An aspartate sits on a helix of the target, next to a histidine and among several alanines, with a strand and some loops nearby. This patch belongs to a YhbY family RNA-binding protein from a Myxococcales bacterium, possibly one domain of it, and the binder is an antibody Fv. Nothing here is measured: the structures and every effect on binding come from a model.

Target: MAPSTKDLAGFQRRHLRKLAHSRKPIVFVGDAGVSDAVVAALDAALADHELVKVKLPGAEGKKALAAELAKRSSANLCGLVGHMAILFRPDPDESQIDLPTREN

Starting design: VH: EVQLVESGGGLVQPGGSLRLSCAASGFTYSIKGMTWVRQAPGKGLEWVSVIINPRYIEYADSVKGRFTISRHNSKNTLFLQMNSLRAEDTAVYYCARLDPDTGDIVWGQGTTVTVSS VL: DIQMTQSPSSLSASVGDRVTITCRASQSIGNYPNWYQQKPGKAPKLLIFATSYRQTGAPSRFSGSGSGTDFTLTISSLQPEDFATYYCQQFHYLPPWTFGQGTKLEIK

Modelled complex:
């Protein structure tokens, strides 16, 4: 059972997009869209790294694909930059990425 | 600097056992997953095992049932327990990990396992 | 159970040559081959990930291309430091992470 996804604040999404800047895409969505194989790969990648870039095909429908990825992987969508969806799913027991919790 | 360091290699007779260690340092996060890759003398790279903590552990068919990958409480050290060793397991064993901060793959220097009577 | 077959197994070339190494997957792998360079006595070094993305620090003379089952690493103008062994690797985030058998590039 996955915990419910908590909405991230805007400054938290910005923080995660900044962290993701140097990361490479390691999950790829092909012409078949968000398949079970893509979701399994994304689940493994999120379990390993918590913050993952997914490369999307072309521009058409990319918002819908990103939303579907987030829903099916129980991840937060932190942004779409070009053809990259930035997804975040912290480990509930061994979180490795600290989120800002207040303005500094 | 990020770095991986293997240890535990050595000379062992067929049927024997060795335990390899991979210690990670310099990462800004506790590492979760690690892969083992080996290279026999004069040969190519062969994937051996991976742990993608906590969900996935997999082995190459050539080592299934004989090798066990594990992660200790430290989170920065991973192990490969090698039992029932065979001459064909003779190789340099590398650990490797995708560095999530940079997108690079970090490799250790390797540790040598020699299985010979 | 994807096999990666590299071609050629070895190659002799001169500085300045254009070199092409191919890798064929036994079934479609989608989008994920990595390419590595390995020099004697050293660990492999990632050059190209996800078919065509050059890793930070990899020289611009290295490029990758391909789709489906057929993938290519190209060195546009060979330099003395490029003599090494090159490996392709099937890499999607789920194992197995199979390597090709390697291509040894030697100075002519």
């Amino acid at each position: 059972m996955a915990p419910s996804t908590k909405d991230l604040a805007g400054f938290q999404r910005r923080h995660l997009r900044k962290l993701a800047h140097s990361r490479k895409p390691i999950v790829f969505v092909g012409d078949a869209g968000v398949s079970d194989a893509v979701v399994a790969a994304l689940d493994a990648a999120l379990a390993d790294h918590e913050l993952v870039k997914v490369k999307l095909p072309g521009a058409e429908g990319k918002k819908a694909l990103a939303a579907e990825l987030a829903k099916r992987s129980s991840a937060n969508l932190c942004g779409l930059v070009g053809h990259m969806a930035i997804l975040f799913r912290p480990d509930p027991d061994e979180s490795q990425i600290d989120l800002p919790t207040r303005e500094n | 600097e990020v770095q991986l360091v293997e240890s535990g290699g050595g000379l062992v007779q067929p049927g024997g056992s060795l335990r390899l260690s991979c210690a990670a340092s310099g990462f800004t996060y506790s590492i979760k997953g690690m892969t083992w890759v080996r290279q026999a003398p004069g040969k190519g790279l062969e994937w051996v095992s991976v742990i993608i903590n906590p969900r996935y552990i997999e082995y190459a068919d050539s080592v299934k049932g004989r090798f066990t990958i594990s992660r200790h409480n430290s989170k920065n050290t991973l192990f490969l327990q090698m039992n029932s060793l065979r001459a064909e397991d003779t190789a340099v064993y590398y650990c490797a990990r995708l560095d999530p901060d940079t997108g690079d793959i970090v490799w250790g220097q390797g540790t040598t396992v020699t299985v010979s009577s | 159970d994807i096999q990666m077959t590299q071609s050629p197994s070895s190659l002799s070339a001169s500085v300045g040559d254009r070199v092409t190494i191919t890798c064929r997957a036994s079934q479609s792998i989608g989008n994920y081959p990595n390419w590595y360079q390995q020099k004697p006595g050293k660990a492999p070094k990632l050059l190209i990930f996800a078919t065509s993305y050059r890793q930070t620090g990899a020289p611009s003379r290295f490029s990758g291309s391909g789709s489906g089952t057929d993938f290519t690493l190209t060195i546009s103008s060979l330099q003395p430091e490029d003599f090494a062994t090159y490996y392709c690797q099937q890499f999607h985030y789920l194992p197995p992470w199979t390597f090709g058998q390697g291509t040894k590039l030697e100075i002519k």

Residues are numbered sequentially along each chain, not by an antibody convention. Each round mutates the incumbent, the best design so far.

Would light-chain F49->G tighten or loosen the grip on the target?

Result: Loosen it, the model predicts. This framework phenylalanine rests against target K24, and glycine has no side chain to replace it. The binder shifts, and light-chain Y93 loses target I26. New contacts elsewhere apparently do not compensate.

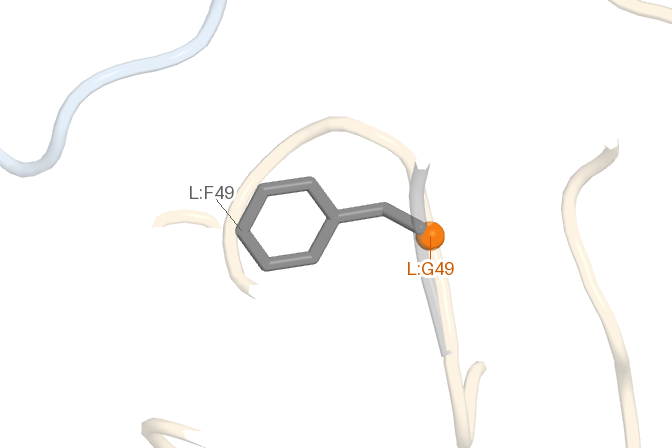
Light-chain F49->G, with no target residue near enough to draw; in close-ups, old side chains are gray, new ones orange and target residues blue. In every panel, a dashed line is a polar contact in that particular model; the description keeps to bonds found in a majority of the models.

Does heavy-chain R55->K + G103->R with light-chain Y32->L + F49->Q affect binding?

Result: It seems to: predicted binding weakens. Heavy-chain R103 spreads over target K24, P25, I26 and F28, and light-chain Q49 trades K24 for F28. But heavy-chain K55 drops the arginine's salt bridge to target D43, and light-chain L32 leaves F28. No single mutation can be blamed.

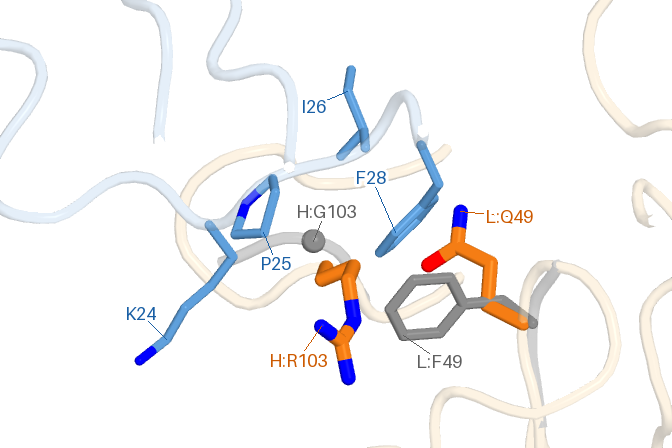
Heavy-chain G103->R and light-chain F49->Q by target K24, P25, I26 and F28.

Does heavy-chain Y29->D + K32->Q + I52->V with light-chain F49->L give the target a stronger partner?

Result: No, a far weaker one in prediction. The model cannot place the variant reliably, so only the old contacts are known. Heavy-chain K32 forms salt bridges with target E50 and D91, which neutral glutamine cannot keep. The other replaced residues lie against target Q96, I97, A44, D48 and K24, so several losses may add up.

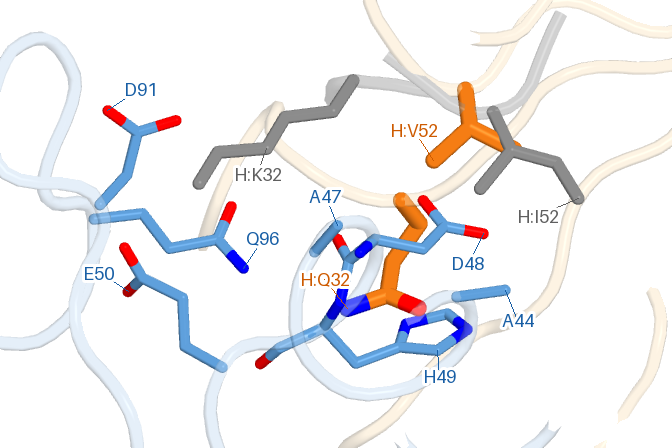
Heavy-chain K32->Q + I52->V, overlaid on the earlier pose near target A44, D48, E50 and D91.

After heavy-chain Y29->V, how well does the binder bind?

Result: Probably far less well, with no dependable pose computed. The tyrosine in this first heavy-chain loop leans on target Q96 and I97. Short, branched valine may lack the reach, and it offers no polar group.

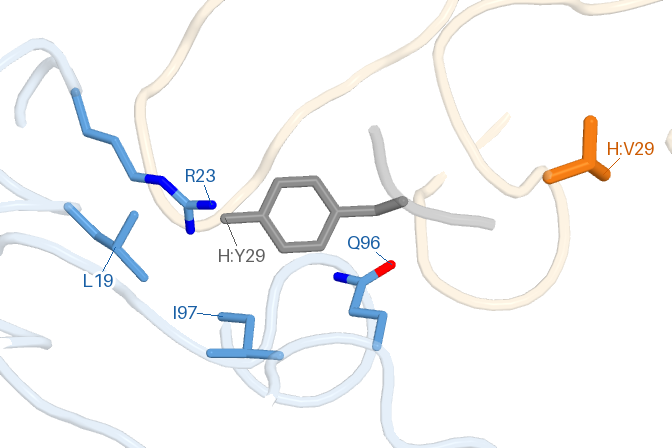
Heavy-chain Y29->V, overlaid on the earlier pose near target Q96 and I97.

Would heavy-chain R97->D tighten or loosen the grip?

Result: Loosen it greatly, by prediction, leaving the placement uncertain. The arginine, at the base of the third heavy-chain loop, forms a salt bridge with target D48 and a hydrogen bond with H49. Reversing its charge presumably turns attraction to D48 into repulsion.

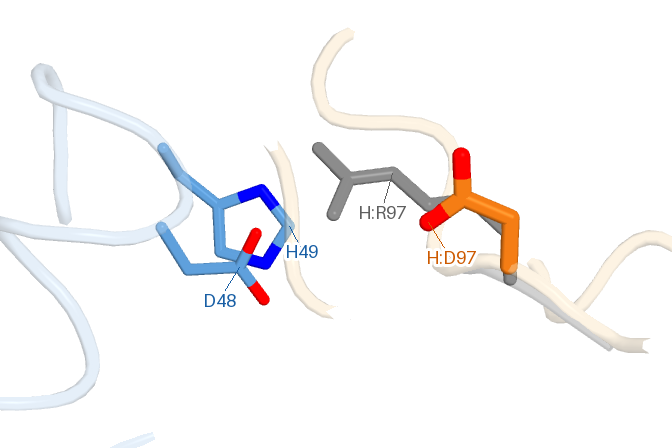
Heavy-chain R97->D, overlaid on the earlier pose beside target D48 and H49.

Does light-chain Y32->H affect binding?

Result: It seems to: modelled binding weakens. The tyrosine lies against F28 on a target strand, while the smaller, more polar histidine makes no lasting contact. Light-chain Y93 also loses target I26, A44 and A45, suggesting that the tyrosine at 32 helps seat the neighbouring loop.

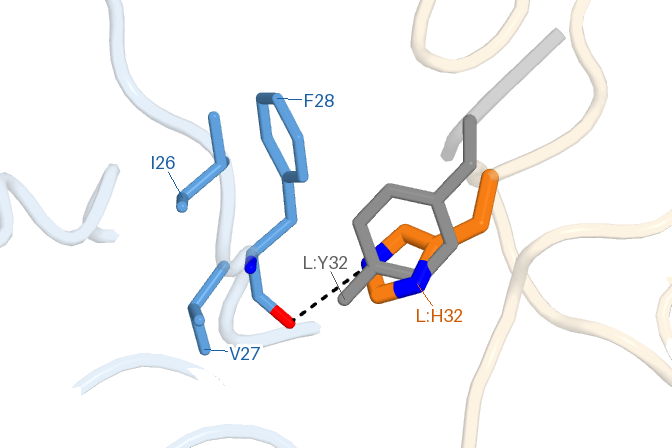
Light-chain Y32->H near target I26, V27 and F28.

Does heavy-chain R55->Y + T102->I make a stronger partner?

Result: No, the prediction is a much weaker one, without a trustworthy pose. Tyrosine cannot keep the arginine's salt bridge to target D43. The threonine has no stable target contact, but replacing it could disturb its loop, so the cause stays open.

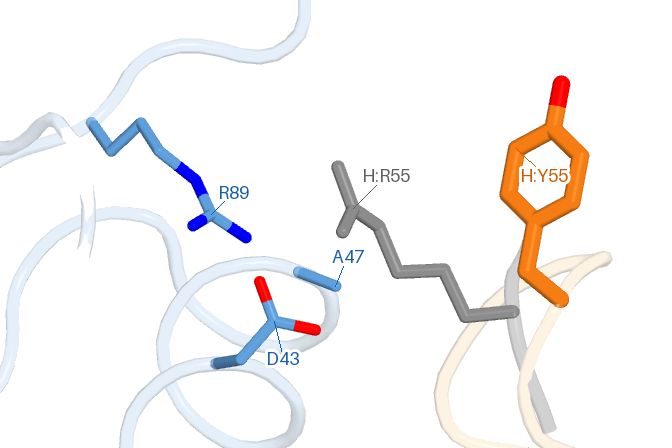
Heavy-chain R55->Y, overlaid on the earlier pose near target D43, A47 and R89.

After heavy-chain Y29->E + L98->Y, how well does the binder bind?

Result: Probably better, says the model, and this becomes the incumbent. Heavy-chain E29 exchanges the tyrosine's contacts for a hydrogen bond to target H49. Heavy-chain Y98 keeps the leucine's contact with target I26 and adds a hydrogen bond to the backbone of P25, while heavy-chain P100 gains a backbone bond to target K24. Both new side chains combine reach with a polar tip, though their separate contributions are unknown.

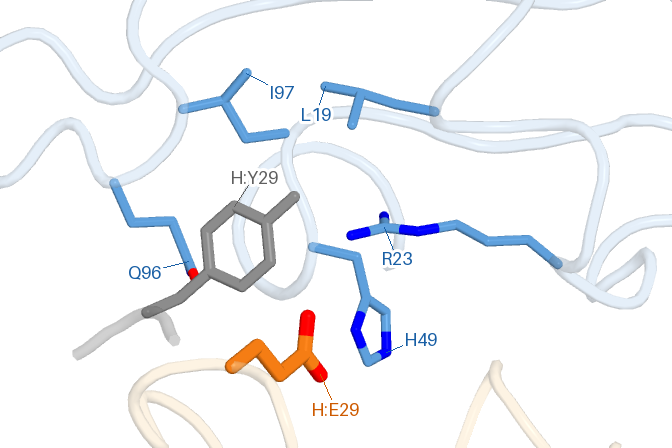
Heavy-chain Y29->E near target H49, Q96 and I97.

Would heavy-chain G33->R with light-chain N31->R tighten or loosen the grip?

Result: Loosen it sharply, in prediction, with no convincing placement. The glycine's backbone hydrogen-bonds to target D48, so an arginine there may crowd a close approach despite its complementary charge. The asparagine has no regular contact, but its replacement could also contribute.

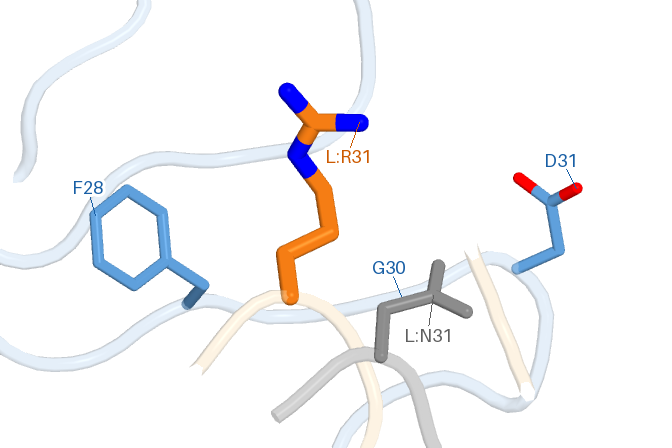
Light-chain N31->R near target F28, G30 and D31.

Does heavy-chain R55->Y + Y56->F affect binding?

Result: It seems to: computed binding weakens. In this incumbent, neither residue of the second heavy-chain loop holds the target steadily. Afterwards heavy-chain F56 only grazes target A44, light-chain F91 loses target A41, and the third heavy-chain loop gains contacts with target R23 and K24. These changes do not clearly explain the decline.

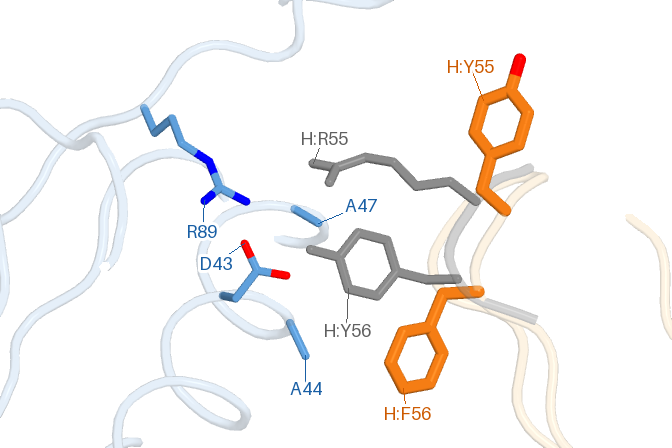
Heavy-chain R55->Y + Y56->F near target D43, A44, A47 and R89.

Does heavy-chain D101->Y make a stronger partner?

Result: Yes, a stronger one is predicted, and it takes over as incumbent. The aspartate only skims the target loop from S22 to K24. Tyrosine settles against S22 and R23 and hydrogen-bonds to R23, while heavy-chain N53 gains a bond to the backbone of target A47. Reach and surface seem to matter more here than opposite charge.

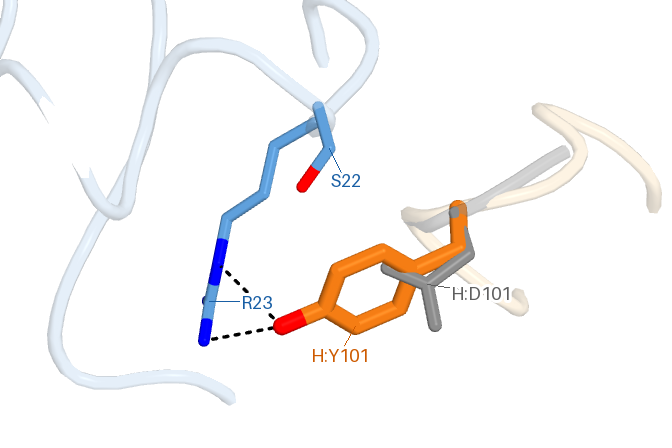
Heavy-chain D101->Y beside target S22 and R23.

After heavy-chain I52->H with light-chain Y93->F, how well does the binder bind?

Result: Probably less well, according to the model. Heavy-chain H52 gains a hydrogen bond to target D48 but leaves A47. Light-chain F93 still covers target I26, A44, A45, D48 and H49, but without a hydroxyl it loses the hydrogen bonds to the last two. Salt bridges from heavy-chain R97 to target D48 and heavy-chain K32 to target E50 also vanish, so the polar losses may outweigh the gain.

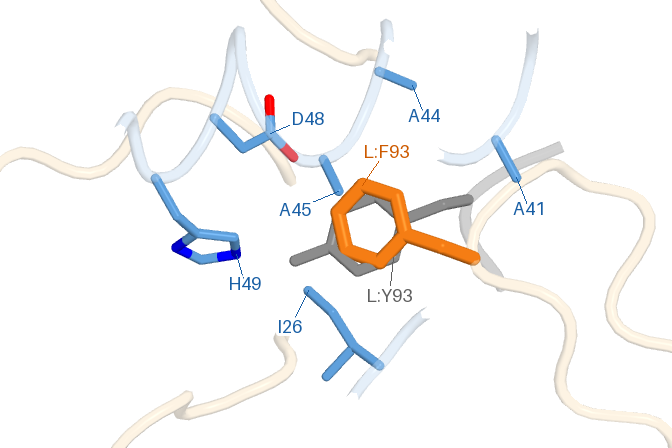
Light-chain Y93->F among target I26, A41, A44, A45, D48 and H49.

Would heavy-chain Y98->F with light-chain N31->D tighten or loosen the grip?

Result: Loosen it greatly, the model predicts, and no pose is reliable. Phenylalanine cannot make the tyrosine's hydrogen bond to the backbone of target P25. The new aspartate also puts a negative charge where asparagine brushes target G30 and D31. Either could be costly.

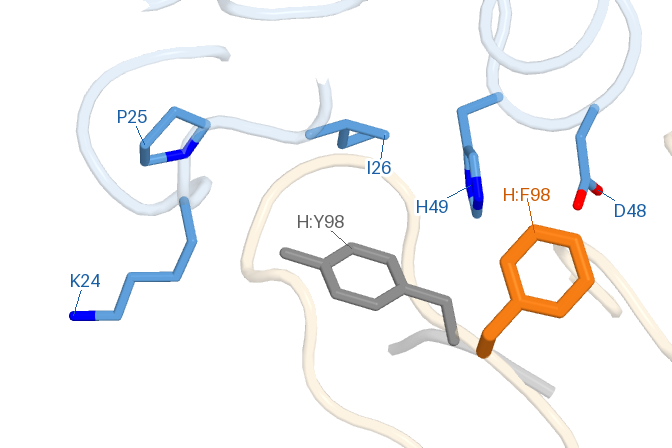
Heavy-chain Y98->F, overlaid on the earlier pose near target K24, P25 and I26.

Does heavy-chain I52->H with light-chain Y53->D + Y93->F + P95->G affect binding?

Result: It seems to: predicted binding improves, and all four mutations enter the incumbent. Heavy-chain H52 and light-chain F93 behave much as in round 12, so the difference comes with the two added mutations. Light-chain D53 trades contact with target F28 for a salt bridge to K24. Light-chain G95 makes no lasting contact but may relax its loop. The binder shifts, bringing heavy-chain Y98 against target K24 and its backbone, while heavy-chain K32 lets go of target E50 and E94. The new salt bridge is a plausible cause, but is not tested alone.

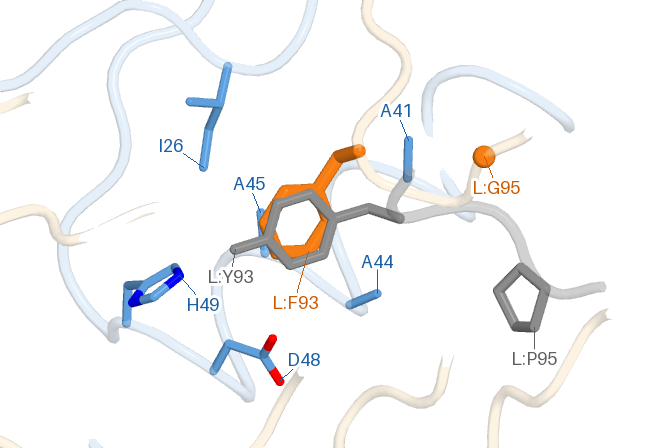
Light-chain Y93->F + P95->G near target I26, A44, A45, D48 and H49.

Does heavy-chain Y101->F make a stronger partner?

Result: No, a weaker one is predicted. In the shifted pose the tyrosine only brushes target S22, whereas phenylalanine lies against R23. The contacts do not explain the loss, though a hydroxyl may suit this polar loop.

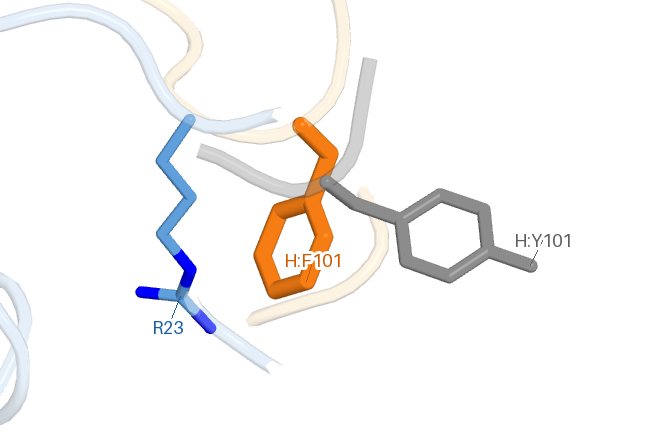
Heavy-chain Y101->F beside target R23.

After heavy-chain G103->Y, how well does the binder bind?

Result: Probably less well, by prediction. Glycine lightly meets target S22 and K24, while tyrosine presses against S22 and R23. Added contact again brings no benefit, as with arginine here in round 2, perhaps because the binder's loop needs glycine's flexibility.

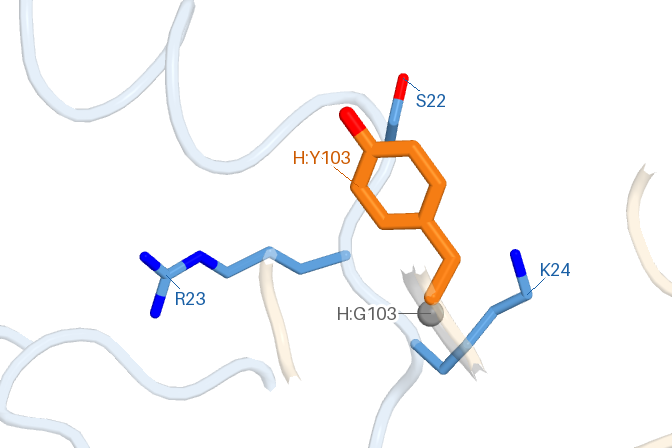
Heavy-chain G103->Y near target S22, R23 and K24.

The best design is that of round 14, carrying heavy-chain Y29->E + I52->H + L98->Y + D101->Y and light-chain Y53->D + Y93->F + P95->G. It is predicted to bind far better than the starting design, with a confidently modelled interface.

Final design: VH: EVQLVESGGGLVQPGGSLRLSCAASGFTESIKGMTWVRQAPGKGLEWVSVIHNPRYIEYADSVKGRFTISRHNSKNTLFLQMNSLRAEDTAVYYCARYDPYTGDIVWGQGTTVTVSS VL: DIQMTQSPSSLSASVGDRVTITCRASQSIGNYPNWYQQKPGKAPKLLIFATSDRQTGAPSRFSGSGSGTDFTLTISSLQPEDFATYYCQQFHFLGPWTFGQGTKLEIK

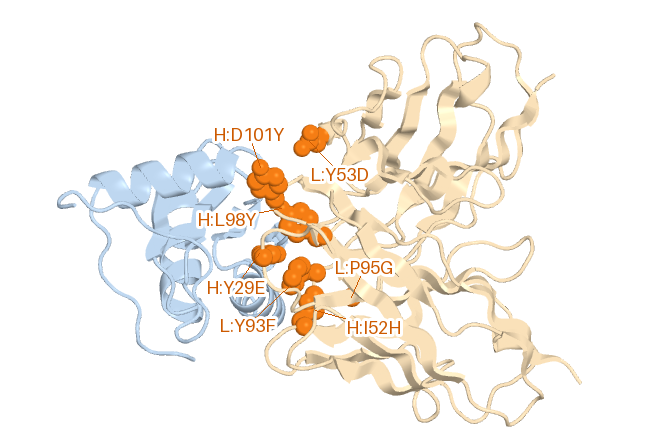
The final complex, with the target pale blue, the binder pale orange and side chains changed from the start as orange spheres.

The predictions favor a binder that surrounds target D48 and H49 with hydrogen-bonding partners, here heavy-chain E29, H52 and N53, while heavy-chain K32 pairs with target D91. They favor aromatic rings over the nonpolar patches: light-chain F91 and F93 on target I26, F93 also on A44 and A45, and light-chain Y32 on target F28. At the target loop from S22 to P25, they favor tyrosines at heavy-chain 98 and 101, with light-chain F49 against target K24 and an acidic light-chain D53 pairing with it.

They disfavor an acid at heavy-chain 97, valine at heavy-chain 29 and smaller residues at light-chain 32 or 49. Bulk at heavy-chain 103 also fares poorly, as does bulk at heavy-chain 33, though that is tested only in combination. Extra contacts alone do not ensure a predicted gain, and mutations that lose in one combination can belong to a better design in another.